Student: The target is chemosensory protein 20 from the stink bug Nezara viridula, and the binder is an 89-residue minibinder with two long helices. Where do they meet?

Target sequence: MKFASALVVLAAFAAADAQSSFKLDGHEIQQVLADDNLYHQYFNCVMDKGKCTPDGQDLKDHIPDHLNGGCANCTPERKERAKTLVRFMVTKKNHDFEEFEKKYDPKHMMRKQYGQ

Starting binder: SNPQNKRDALEFLQDELEEALADLAALTADTEAEMRREKEQYIAEHGGGVAAQVERDFQKALRVFRKEMRRQHRKIKRKHRRNVALVLQ

This is the structural model for those sequences.
């Protein structure tokens, strides 16, 4: 006898093992969160207060996708990257996240979807 | 880099670790409960004569599943240590 519930979970972890780490312009995302200069470069890009790198522009360009249907057509990497950034900002950079919400997400859709 | 940003990143990583481990524990418990329901349903459908063999099959499947859940637990902890090292370098 085979147990379908266990086989489904095991297959899901095998598929998840194939996922790569998440980077921004070659930086590991954890380095971006920990480095004040890197964090502010991306935040200022998104807020139209500074120049955008290629990945900074990509973050900014996909904001509407997260607001409309939770980025349903995004890659798993783009969703997980956004989830990590939002969760960090909600817990550790909440003033900055409130400024972001005022500009882009006044209904707090991303906070509800990613920030718990 | 600013020491406050590093502290914030480390606290965030610790919280993410705790959440990932809690999610894994919940998934483990839910899956084992469903495996028990699958066992009971199979016995009900095929009669008590199969119960001993189905119980042996269940215990084998449970050992394989639990081994993988322990592997996932170690993987989550290794990823956390790597992320902490990246923050501190």
């Amino acid at each position: 006898m085979k147990f379908a519930s266990a086989l489904v979970v095991l297959a899901a972890f095998a598929a998840a093992d194939a996922q790569s780490s998440f980077k921004l312009d070659g930086h590991e995302i954890q380095q971006v969160l920990a480095d004040d200069n890197l964090y502010h470069q991306y935040f200022n890009c998104v807020m139209d207060k500074g120049k955008c790198t290629p990945d900074g522009q990509d973050l900014k360009d996909h904001i509407p996708d997260h607001l409309n249907g939770g980025c349903a057509n995004c890659t798993p990497e783009r969703k997980e990257r956004a989830k990590t950034l939002v969760r960090f900002m909600v817990t550790k950079k909440n003033h900055d996240f409130e400024e972001f919400e005022k500009k882009y997400d006044p209904k707090h859709m991303m906070r509800k979807q990613y920030g718990q | 880099s600013n020491p406050q940003n590093k502290r914030d990143a480390l606290e965030f990583l610790q919280d993410e670790l705790e959440e990932a481990l809690a999610d894994l524990a919940a998934l483990t418990a839910d899956t084992e409960a469903e495996m028990r329901r699958e066992k009971e349903q199979y016995i009900a459908e095929h009669g008590g004569g199969v119960a001993a063999q189905v119980e042996r099959d269940f215990q084998k499947a449970l050992r394989v599943f639990r081994k993988e859940m322990r592997r996932q637990h170690r993987k989550i902890k290794r990823k956390h240590r790597r992320n902490v090292a990246l923050v501190l370098q």

Tutor: One patch is the target's mostly nonpolar N-terminal stretch, including M1, F3, V9 and F13. The other takes in target E28 to D36 and the helix bearing R87, F88 and K92. All structures and binding effects here are computed, not measured. Each variant is compared with the parent, the best design so far.

Student: Binder L13, in the first helix, only grazes target Q30. What does L13Y do?

Tutor: The variant is predicted to bind more tightly and becomes the parent. Y13 lies against target Q30 and L33, probably because its ring reaches surface that leucine cannot. Binder N83 and Q89 also gain hydrogen bonds to target Q30 and Q31, respectively, though some packing is lost elsewhere.

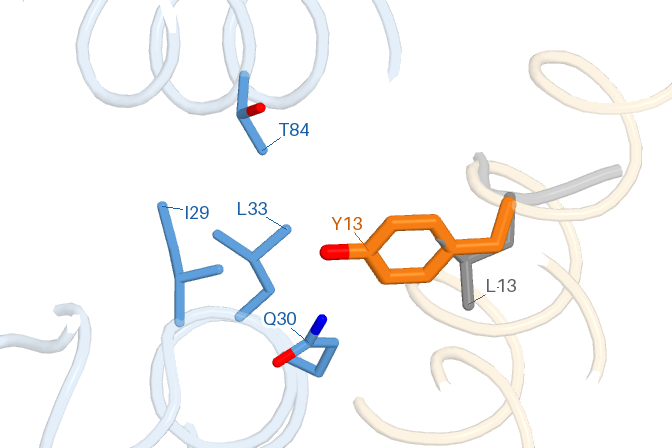
L13Y, with the old side chain gray, the new one orange, and target I29, Q30, L33 and T84 blue. Here and below, any dashes link polar atoms that lie close in one sampled model; the discussion ignores those that don't recur across predictions.

Student: In the second helix, binder F58 rests against target F3. What about F58M?

Tutor: Predicted binding is unchanged, so F58 stays. Methionine still meets target F3, which suggests that this contact does not require an aromatic ring.

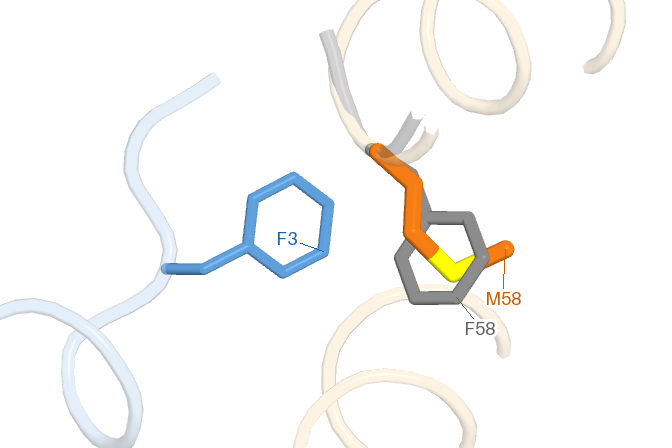
F58M beside target F3.

Student: Binder A9 touches target L33 and A34. How does A9V fare?

Tutor: There is no clear predicted gain or loss, and alanine is kept. Valine adds target F88, but binder F12 and Y13 lose contact with target L33. The extra bulk may simply redistribute the packing.

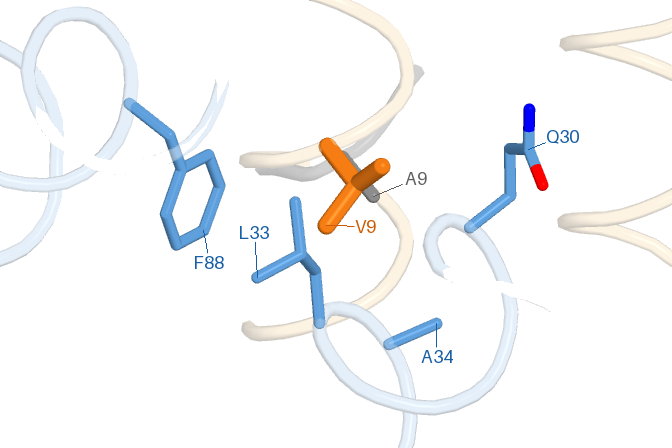
A9V among target Q30, L33, A34 and F88.

Student: Binder K79 has no stable partner on the target. What if K79E reverses its charge?

Tutor: Expected affinity stays level, and the parent stands. Glutamate finds no lasting partner either, which probably explains the indifference to charge.

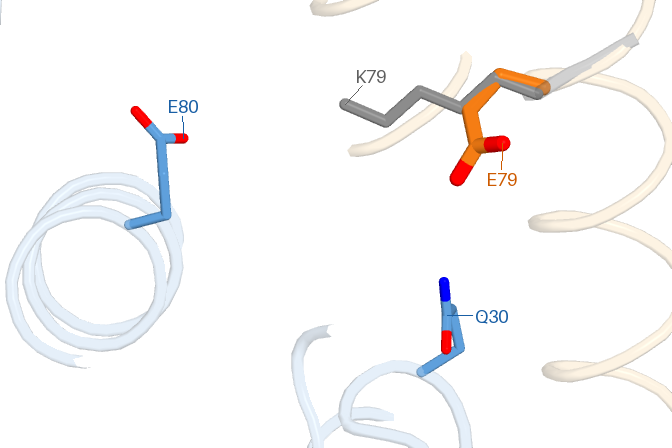
K79E with target Q30 and E80.

Student: Binder D15 also lacks a consistent contact. What comes of D15E?

Tutor: Predicted binding is about the same, so D15 remains. The longer side chain does form a salt bridge with target K92. Binder E11 already pairs with that lysine, so another acid may add little.

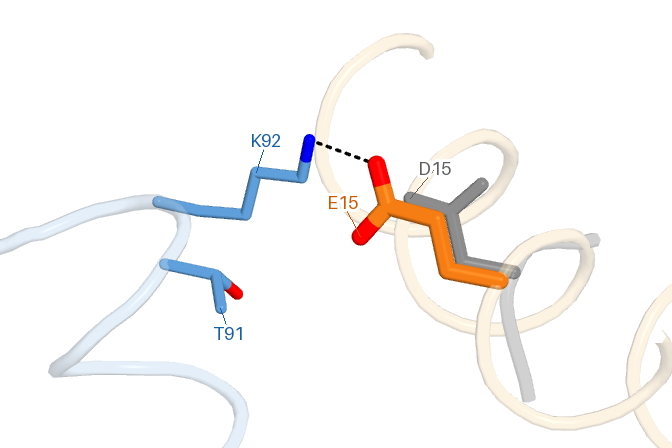
D15E near target T91 and K92.

Student: Binder D57 hydrogen-bonds to the backbone of target M1, A61 touches target F3, and N83 hydrogen-bonds to target Q30. What happens with D57Q, A61K and N83L together?

Tutor: The modelled interface deteriorates sharply, and all three are dropped. Q57 only brushes target M1 and F3, K61 still meets F3, and L83 touches Q30 without a hydrogen bond. Losing those bonds and placing a charge by a nonpolar ring could both hurt, but the effects cannot be separated.

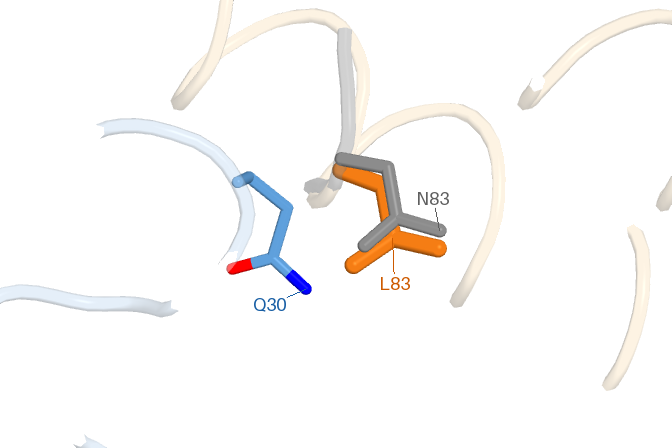
N83L beside target Q30.

Student: Binder T31 sits against target S5 and V9, while N83 and Q89 hydrogen-bond to target Q30 and Q31. What about T31V, N83Y and Q89A?

Tutor: This variant is predicted to bind more weakly and is set aside. V31 keeps its neighbors and adds target A6. Y83 still touches target Q30 but hydrogen-bonds to S20 instead, and A89 hardly reaches Q31. The lost bonds to the glutamines may be responsible, though no substitution is isolated.

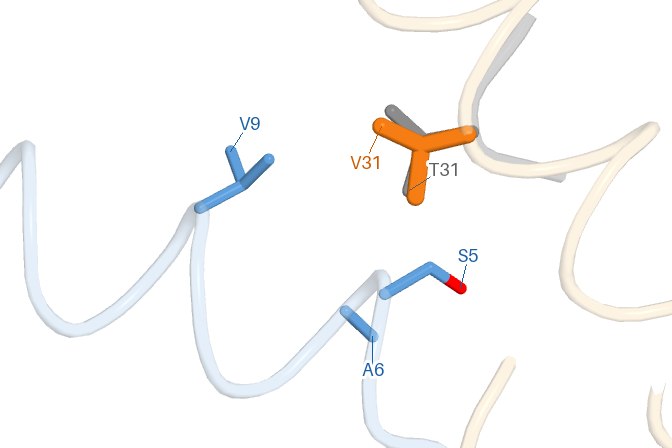
T31V with target S5, A6 and V9.

Student: Binder M69 leans on target F13. What does M69V do?

Tutor: It leaves predicted binding unchanged, and methionine stays. The shorter valine scarcely reaches target F13, but binder L24 now meets that ring, perhaps compensating.

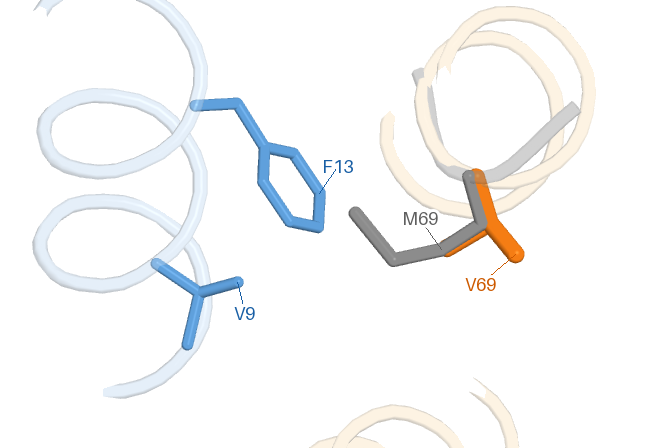
M69V near target V9 and F13.

Student: Binder R71 forms a salt bridge with target D17. And R71K?

Tutor: No real change in affinity is expected, so the parent is retained. Lysine does not maintain the bridge, suggesting that this pair contributes little, as is common for charges exposed to water.

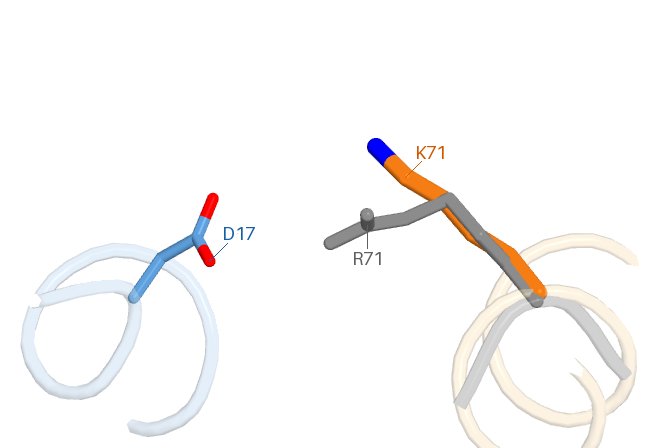
R71K with target D17.

Student: Back at binder F58, against target F3, what about F58I?

Tutor: The modelled interface is neither better nor worse, and F58 is kept. Isoleucine preserves the contact with target F3, as methionine does, so nonpolar side chains of different shapes seem to serve.

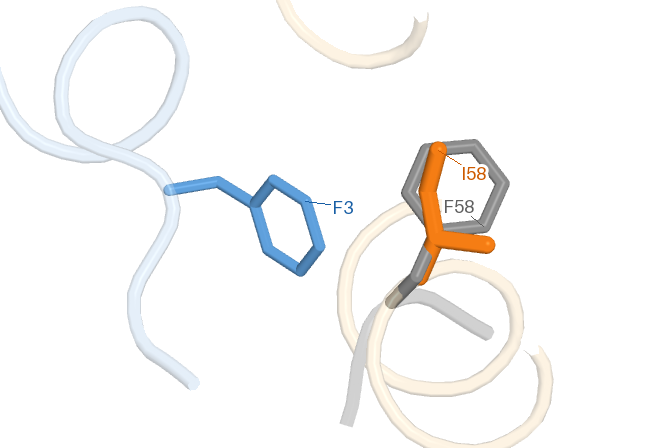
F58I beside target F3.

Student: Binder L27 touches target V9 and F13, M69 touches target F13, and Q89 hydrogen-bonds to target Q31. What follows from L27A, M69K and Q89F?

Tutor: Predicted binding holds about level, and the parent stays. All three positions keep only glancing contacts, but binder L24, T28 and E68 now meet target F13, possibly making up the difference. The bond from binder Q89 appears dispensable, at least in this combination.

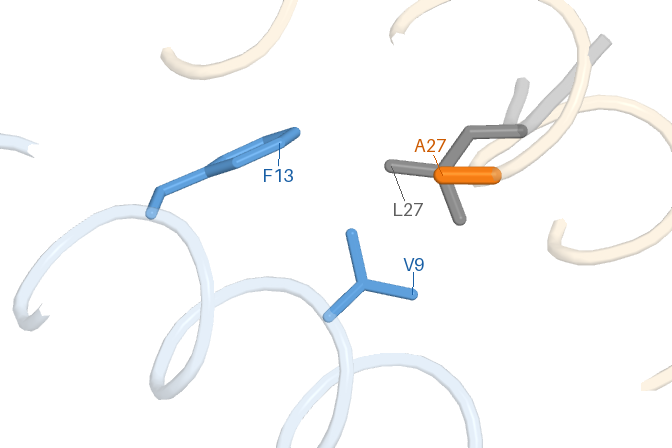
L27A with target V9 and F13.

Student: Binder F58 contacts target F3, R82 forms a salt bridge with target E28, and V87 rests on target A34. What about F58L, R82A and V87E?

Tutor: The predicted loss is large, and none is carried forward. No reliable bound arrangement emerges, so contacts cannot explain it. Since position 58 tolerates other nonpolar residues, the likelier causes are removing the salt bridge and putting a charge against target A34, but that is inference.

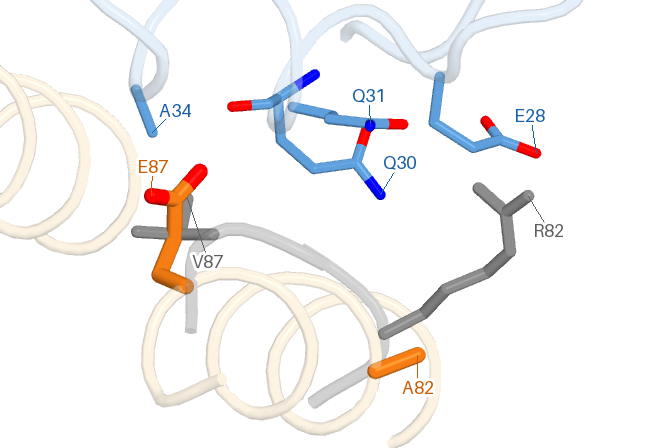
V87E and R82A with target E28, Q30, Q31 and A34.

Student: Binder E34 touches target S5, K79 has no regular partner, and N83 hydrogen-bonds to target Q30. How do E34Q, K79E and N83T fare?

Tutor: Together they are expected to enhance affinity, and this variant becomes the parent. Q34 still touches target S5, E79 skims target A18 and S20, and T83 keeps the bond to Q30. Binder M69 and L86 gain contacts with target V9 and Q31, while binder A9 and F12 lose target L33. K79E alone is neutral, which points toward the other substitutions or the combination, but the contacts give no clear explanation.

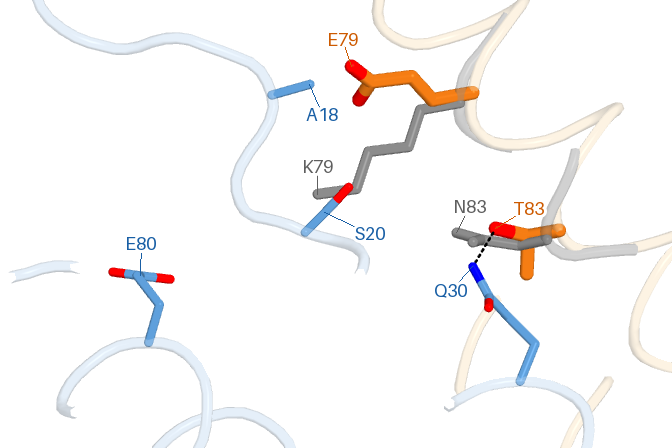
N83T and K79E with target A18, S20, Q30 and E80.

Student: Binder F58 still meets target F3 in this parent. What does F58M do here?

Tutor: Predicted binding is again unchanged, and phenylalanine remains. Methionine holds the contact with target F3, so the tolerance seems to carry over.

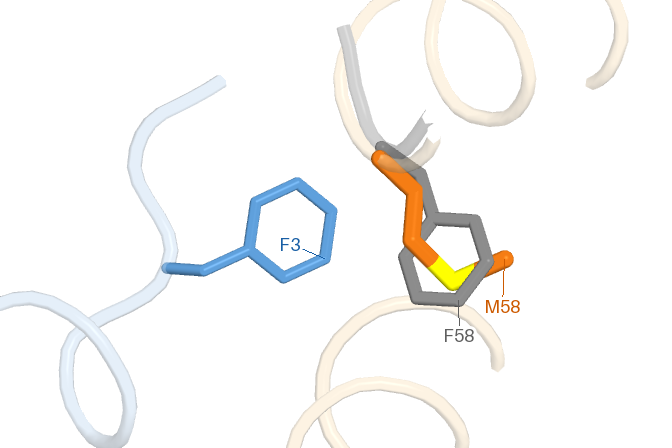
F58M in the updated parent, beside target F3.

Student: Binder E38 lies along target F3, A4 and S5, hydrogen-bonding to the backbone of the latter two and the S5 side chain. Binder K75 grazes target A16 to A18, and V87 touches target Q30 and A34. What about E38R, K75R and V87M?

Tutor: Predicted binding is reduced, so the parent stands. The binder shifts, and R38 loses those hydrogen bonds and meets target L7. R75 bonds to the backbone of target A18 and F22, and M87 adds target Q31. Glutamate can accept hydrogen bonds from backbone amides at the start of a helix, whereas arginine cannot. That is a plausible cause, though the other substitutions may contribute.

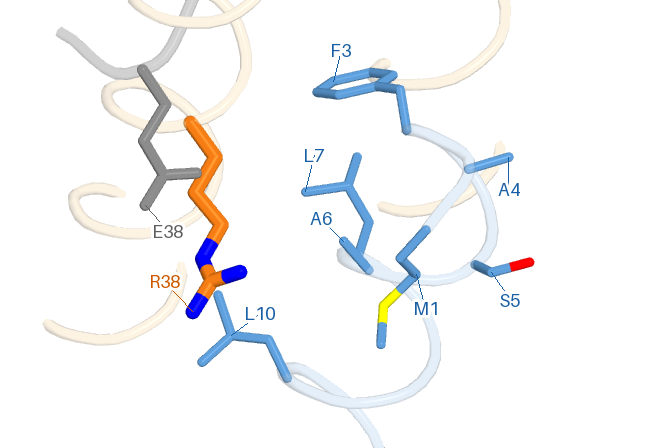
E38R with target M1, F3, A4, S5, A6, L7 and L10.

Student: Binder A9 now touches only target A34. How does A9V fare in this parent?

Tutor: Expected affinity is much the same, and A9 stays. Valine adds target L33 and F88, but binder Y13 loses L33, and binder V87 loses target Q30 and A34. Again it looks like a trade.

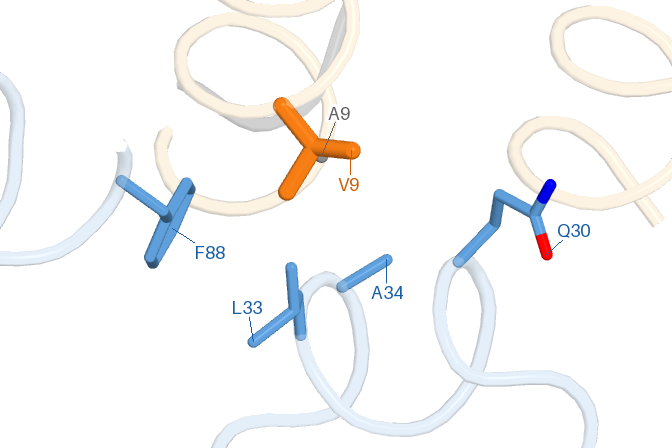
A9V in the updated parent, with target Q30, L33, A34 and F88.

Student: Binder Y13 contacts target Q30 and L33, F65 covers target A6, V9 and L10, and V87 meets target Q30 and A34. What do Y13H, F65W and V87K do?

Tutor: The variant is predicted to bind far more weakly and is discarded. Its placement is too uncertain to read contacts from. Histidine may give up tyrosine's packing, tryptophan may crowd the target helix, and lysine brings charge to a nonpolar contact, but none can be singled out.

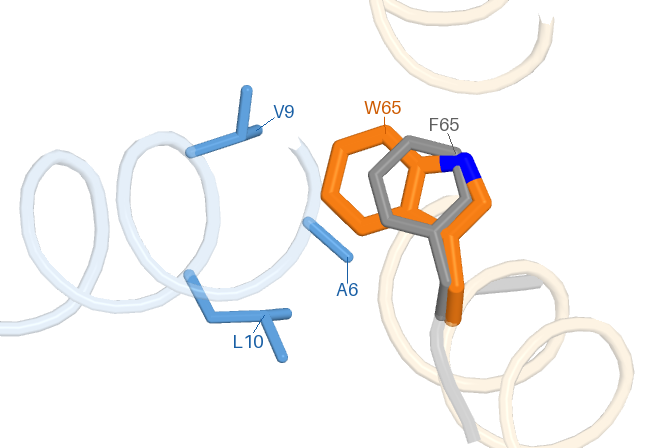
F65W laid onto the parent's pose, with target A6, V9 and L10.

Student: Which design is best overall?

Tutor: The one carrying L13Y, E34Q, K79E and N83T, which is predicted to bind much more tightly than the start.

Final binder: SNPQNKRDALEFYQDELEEALADLAALTADTEAQMRREKEQYIAEHGGGVAAQVERDFQKALRVFRKEMRRQHRKIKREHRRTVALVLQ

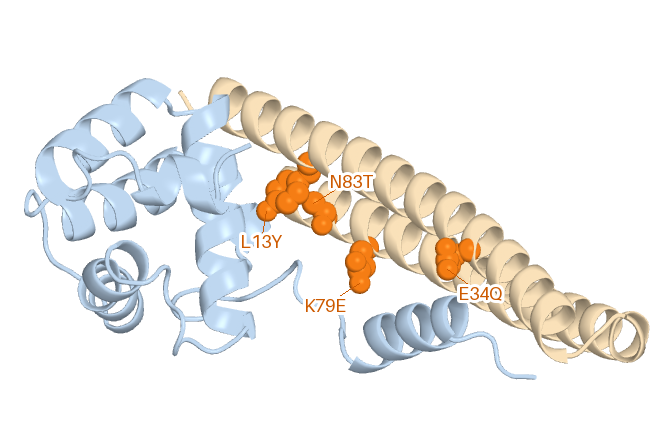
The final complex, with the target pale blue, the binder pale orange, and side chains that differ from the start as orange spheres.

Student: So what does this target want from a binder?

Tutor: Around target Q30 to A34, the predictions favor tyrosine at binder position 13, the only gain traced to a single substitution. They also lean toward a small hydrogen-bonding residue such as threonine at 83, valine at 87, and arginine at 82 facing target E28, though that evidence comes from combined substitutions. Binder F12 against target F88, and binder E11, E16 and E19 facing target K92 and R87, persist but are untested.

Along the target's N-terminal stretch, the predictions favor keeping binder E38 and D57 as hydrogen-bond acceptors for the backbone, with nonpolar side chains at 58 and 65. Position 58 accepts phenylalanine, methionine or isoleucine, and 69 and 71 tolerate change. Extra contacts at 9 or 15 bring no predicted gain. The changes to avoid, each seen only in combinations with predicted losses, include a charge at 87, arginine at 38, and a bulky residue at 83 that gives up the bond to target Q30.